The target is a PIN domain nuclease of a toxin-antitoxin system from Bacteroidota.

Target sequence: MNLLLDTHIIIWFITNDDKLSKKIKDLIEDSKNKCFVSIASYWELSIKYTLGRLNLNSTIEEIFSIIEKSGFDILPITLNHIIQLSKLEHSHNDPFDRLMISQSIIEKLYMVSNDNYFPAYKIQLINK

Starting nanobody, numbered sequentially along the chain: QVQLVESGGGSVQAGGSLRLSCAASGYKLSDYSTAWFRQAPGKGDERVAVIYSSRGSTNYADSVKGRFTISQDNAKNTVYLQMNSLKPEDTALYYCASIRLGEGDQIYLNWGQGTQVTVSS

Every structure and outcome here comes from a model's prediction, and none from an experiment.

## Candidate 1: position 109

Following p.Leu109Tyr in CDR3, how does the binder compare with the starting design?

Result: It is predicted to bind far worse. The binder's Leu109 packs against target Glu62 and Ile63, and its backbone hydrogen-bonds to Asn57. Tyrosine yields no reliable pose, so poor accommodation of the ring is only a guess. The starting design remains the incumbent, the best so far.

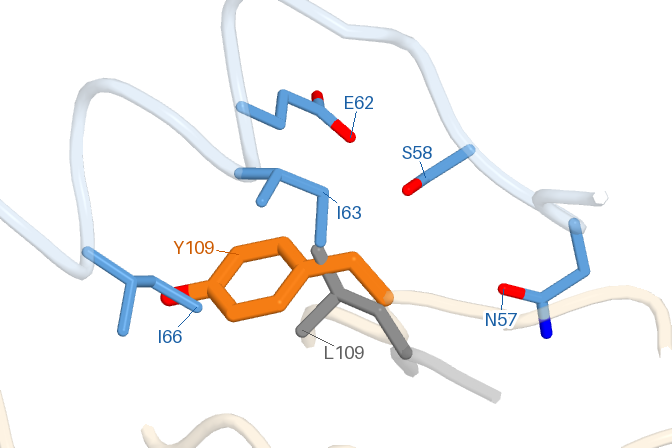
p.Leu109Tyr overlaid on the earlier pose near target Asn57, Glu62 and Ile63, with the old side chain gray, the new one orange and target residues blue. Throughout, dashed lines are the polar contacts of just the one model drawn; the text follows the consensus of the predictions, so the two can differ.

## Candidate 2: positions 105 and 110

Is p.Asp105Gly with p.Asn110His, both in CDR3, beneficial, detrimental or neutral?

Result: Strongly detrimental, by prediction. The binder's Asp105 pairs backbone to backbone with target Asn55, while Asn110 only grazes target Asn57. The double mutant cannot be placed with confidence, and neither mutation can be blamed alone. Both are dropped.

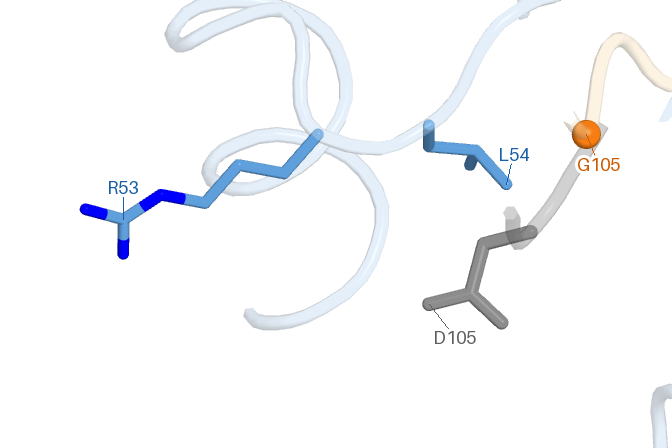
p.Asp105Gly overlaid on the earlier pose near target Arg53 and Leu54.

## Candidate 3: position 54

What is the binding outcome of p.Ser54Asp in CDR2?

Result: Improved predicted binding. The binder trades serine's hydrogen bond to target Asn16 for a salt bridge to target Lys25. Pairing opposite charges plausibly accounts for the gain. This candidate becomes the incumbent.

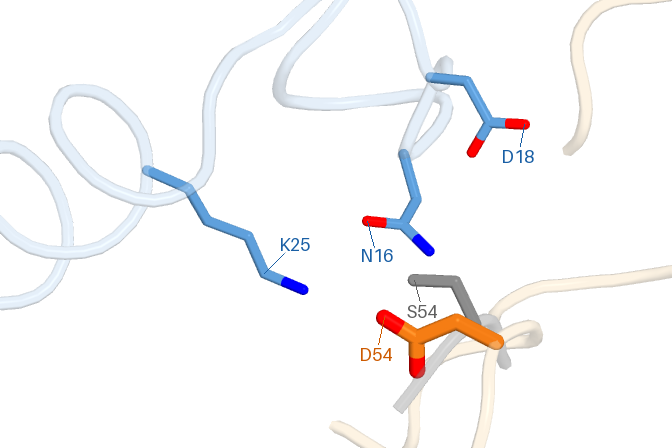
p.Ser54Asp with target Asn16, Asp18 and Lys25.

## Candidate 4: position 108

How does the binder compare with the incumbent after p.Tyr108Asp in CDR3?

Result: It is expected to bind better. Both side chains rest against target Asn57, so that contact does not explain the gain. Next door, binder Gln106 gains contact with Asn57 and a hydrogen bond to the target's Leu56 backbone, while binder Asp105 loses its pairing with Asn55. The loop may settle more favorably, and Asp108 is kept.

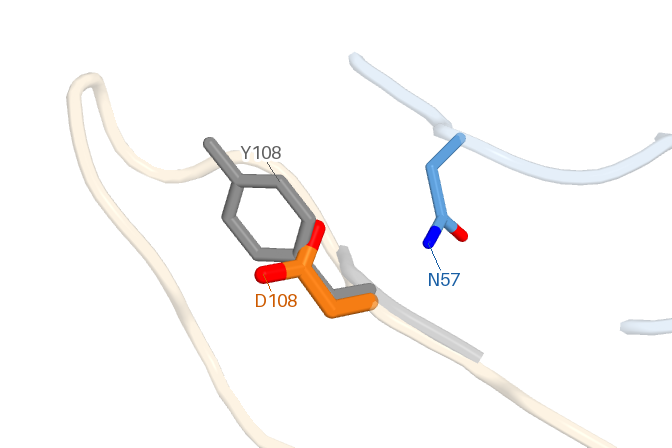
p.Tyr108Asp with target Asn57.

## Candidate 5: position 101

Which label fits p.Leu101Tyr in CDR3: beneficial, detrimental or neutral?

Result: Detrimental in the model. Leucine only brushes target Thr15 and Asp17, whereas tyrosine packs against both, plus Ile11 and Trp12. However, binder Gln106 loses its newly gained contacts with target Leu56 and Asn57. The ring may win its extra contact at the expense of the rest of the loop. Leu101 stays.

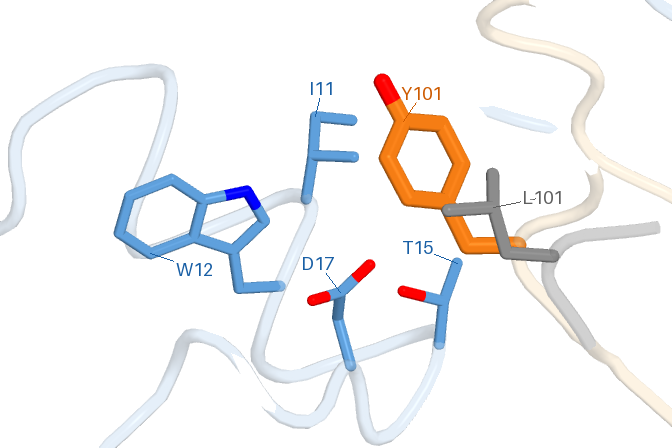
p.Leu101Tyr with target Ile11, Trp12, Thr15 and Asp17.

## Candidate 6: position 108

What does p.Asp108Gly in CDR3 do to binding?

Result: Predicted binding is severely impaired. Glycine gives up most of aspartate's contact with target Asn57, and the salt bridges from binder Arg47 to target Glu29 and binder Asp54 to target Lys25 disappear. Both tyrosine and aspartate fare better here, suggesting that the loop needs a side chain or suffers from glycine's flexibility. Asp108 stays.

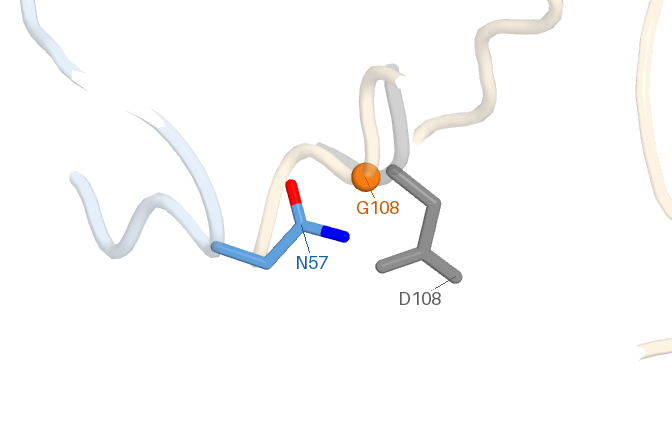
p.Asp108Gly with target Asn57.

## Candidate 7: position 106

With p.Gln106His in CDR3, does the binder do better than the incumbent, worse or about the same?

Result: It is predicted to bind worse. Both residues lie against target Asn55, Leu56 and Asn57, but the hydrogen bond to the target backbone moves from Leu56 to Asn55. Binder Leu109 also loses contact with target Ile66. Flexible glutamine may fit this stretch better than a rigid ring, and it is retained.

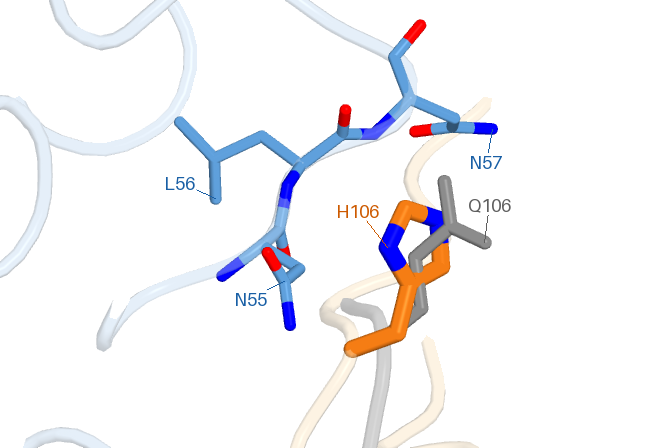
p.Gln106His with target Asn55, Leu56 and Asn57.

## Candidate 8: positions 52 and 105

Is p.Tyr52Ser in CDR2 with p.Asp105Trp in CDR3 beneficial, detrimental or neutral?

Result: Beneficial, as computed. Where aspartate hardly reaches target Asn55, tryptophan pairs with its backbone and covers target His8, Ile11 and Leu54, a largely nonpolar patch suited to a broad ring.

At binder position 52, tyrosine's packing against target Asn16 and Lys25 and its hydrogen bond to Glu29 give way to serine's hydrogen bond to Asn16. Binder Asp54 loses its salt bridge and sits near the like-charged target Asp18. This comparison cannot divide the credit, and both mutations enter the incumbent.

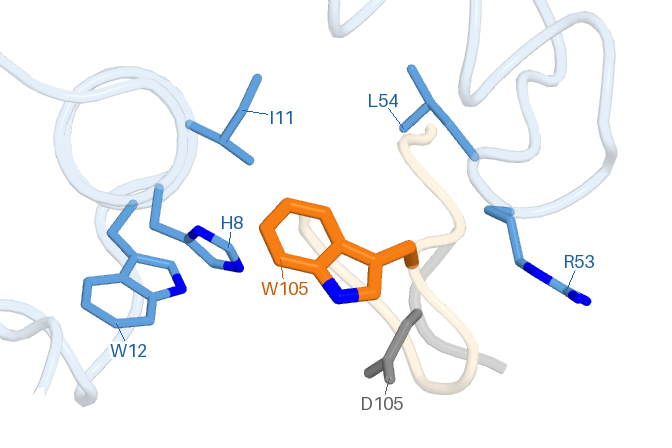
p.Asp105Trp with target His8, Ile11, Trp12, Arg53 and Leu54.

## Candidate 9: position 104

How would you characterize the binding outcome of p.Gly104Arg in CDR3?

Result: Impaired binding, by prediction. Arginine keeps glycine's backbone hydrogen bond to target Asn55 but finds no new partner. Elsewhere, binder Ser52 and Ser57 lose hydrogen bonds to target Asn16 and Lys25, respectively. The loop may favor a backbone shape that comes easily to glycine, which stays.

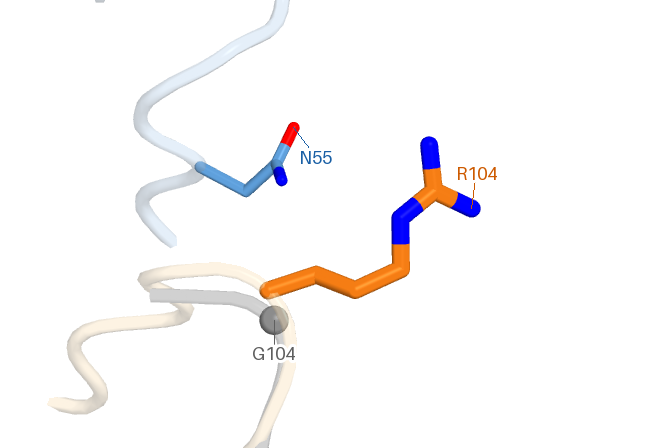
p.Gly104Arg with target Asn55.

## Candidate 10: position 109

Following p.Leu109His in CDR3, how does the binder compare with the incumbent?

Result: It is expected to bind far worse. Histidine hydrogen-bonds to target Ser58 and Glu62 and touches Ile66, but loses leucine's packing on Ile63 and its backbone bond to Asn57. With tyrosine also faring badly, this site seems to prefer a branched, nonpolar side chain to a polar ring. Leu109 stays.

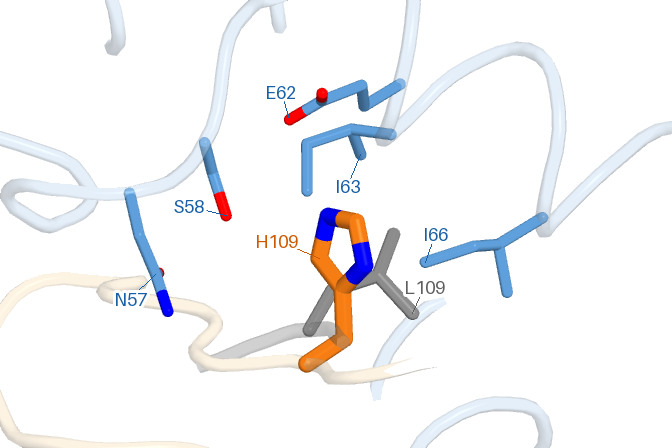
p.Leu109His with target Asn57, Ser58, Glu62, Ile63 and Ile66.

## Candidate 11: position 105

Beneficial, detrimental or neutral: which describes p.Trp105Gly in CDR3?

Result: Strongly detrimental in the model. Glycine leaves target His8 and Ile11 uncovered and only skims Leu54 and Asn55. Binder positions 104 and 105 both lose their backbone bonds to Asn55, suggesting that the ring also steadies the loop. The incumbent stands.

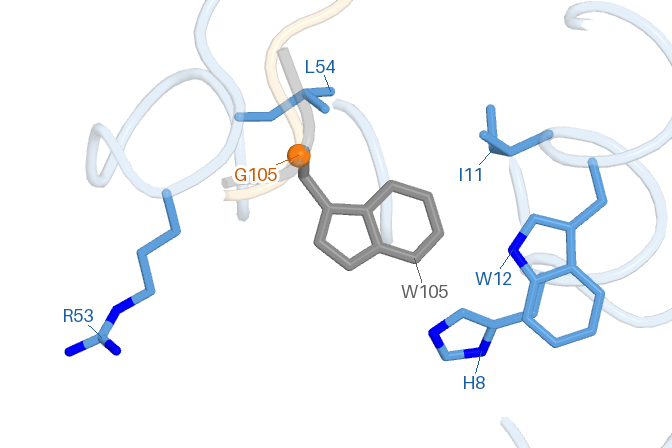
p.Trp105Gly with target His8, Ile11, Trp12, Arg53 and Leu54.

## Candidate 12: position 105

What is the binding outcome of p.Trp105Asp in CDR3?

Result: Impaired predicted binding. Aspartate preserves the backbone pairing with target Asn55 but not the packing on His8, Ile11 and Leu54. Because binder Ser52 is still present, this reversion isolates a benefit of tryptophan, probably from covering that patch. Trp105 stays.

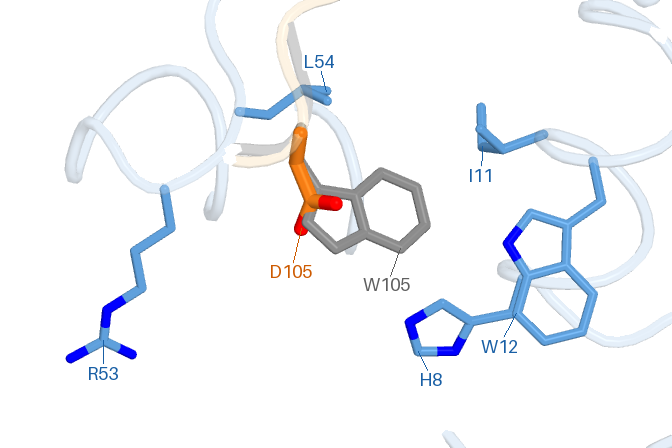
p.Trp105Asp with target His8, Ile11, Trp12, Arg53 and Leu54.

## Candidate 13: positions 105 and 106

How does the binder compare with the incumbent after p.Trp105Tyr and p.Gln106Thr in CDR3?

Result: It is predicted to bind worse. Tyrosine keeps the packing on target Ile11 and Leu54 and the pairing with Asn55, and hydrogen-bonds to His8 where tryptophan packs against it. Threonine, like glutamine, lies against Asn55. The smaller ring may cover the patch less well, but either mutation could be responsible. Neither is kept.

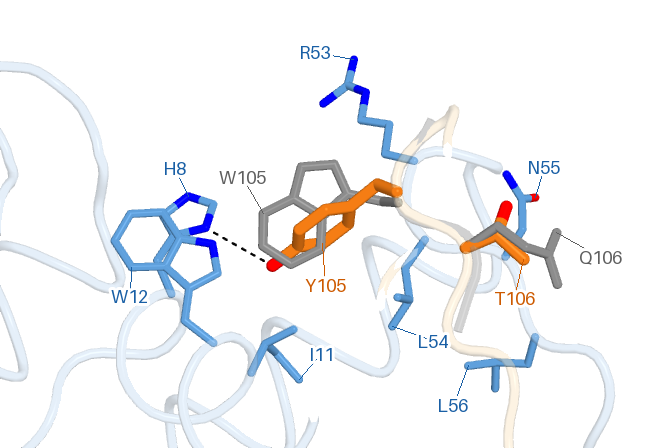
p.Trp105Tyr and p.Gln106Thr with target His8, Ile11, Leu54, Asn55 and neighbors.

## Candidate 14: position 33

Is p.Ser33Val in CDR1 beneficial, detrimental or neutral?

Result: Beneficial, by prediction. Serine scarcely meets target Thr15 and Asn16, while valine packs against both, plausibly filling a small gap. Binder Leu109 also regains target Ile66, and binder Asp54 no longer sits close to target Asp18. Val33 joins the incumbent.

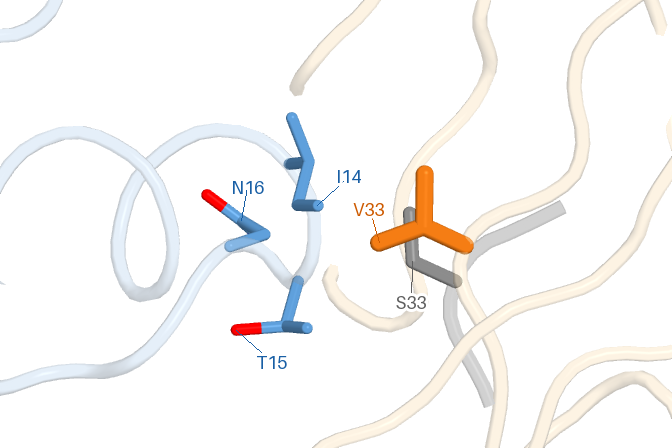
p.Ser33Val with target Ile14, Thr15 and Asn16.

## Candidate 15: position 52

What does p.Ser52Asp in CDR2 do to binding?

Result: Predicted binding improves. Like serine, aspartate hydrogen-bonds to target Asn16, so the gain may arise elsewhere. Binder Arg55 forms a salt bridge with target Asp18 and binder Tyr95 packs on target Lys69, although binder Val33 loses target Thr15 and binder Ser57 loses its bond to target Lys25. Asp52 is kept.

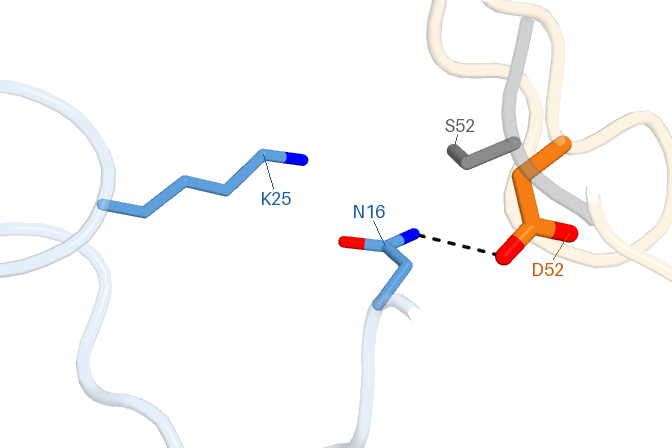
p.Ser52Asp with target Asn16 and Lys25.

## What this target wants

Candidate 15 is the best overall, with a confidently modelled interface and far better predicted binding than the start. It carries p.Ser33Val, p.Tyr52Asp, p.Ser54Asp, p.Asp105Trp and p.Tyr108Asp.

Final sequence: QVQLVESGGGSVQAGGSLRLSCAASGYKLSDYVTAWFRQAPGKGDERVAVIDSDRGSTNYADSVKGRFTISQDNAKNTVYLQMNSLKPEDTALYYCASIRLGEGWQIDLNWGQGTQVTVSS

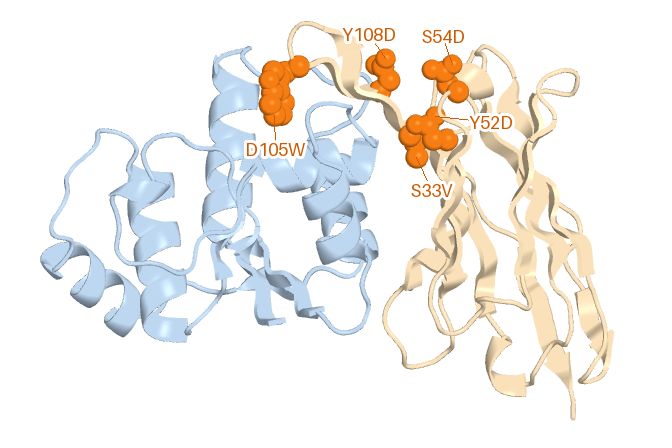
The final complex, with the target pale blue, the binder pale orange and side chains that differ from the start as orange spheres.

The predictions favor a CDR3 whose backbone, at positions 104, 105, 107 and 109, bonds to the target's Asn55 to Asn57 stretch. Nonpolar side chains flank those bonds: binder Trp105 covers target His8, Ile11 and Leu54, Leu101 meets Ile11 and Thr15, and Leu109 sits on Ile63 and Ile66. Binder Ile99 and Ile107 add packing, as do framework Phe37 and Trp111 around target Ile66 and Lys69, though these four are untested.

Around target Asn16, the predictions favor compact binder residues: valine at 33 and aspartate at 52 and 54, although Asp54's original salt bridge does not persist. In CDR3, they favor glycine at 104, glutamine at 106 and aspartate at 108. They disfavor polar rings at 101, 106 and 109, arginine at 104, aspartate at 105 and especially glycine at 105 or 108. Extra contacts at one residue are not enough, so judge each mutation by what the rest of the modelled interface keeps.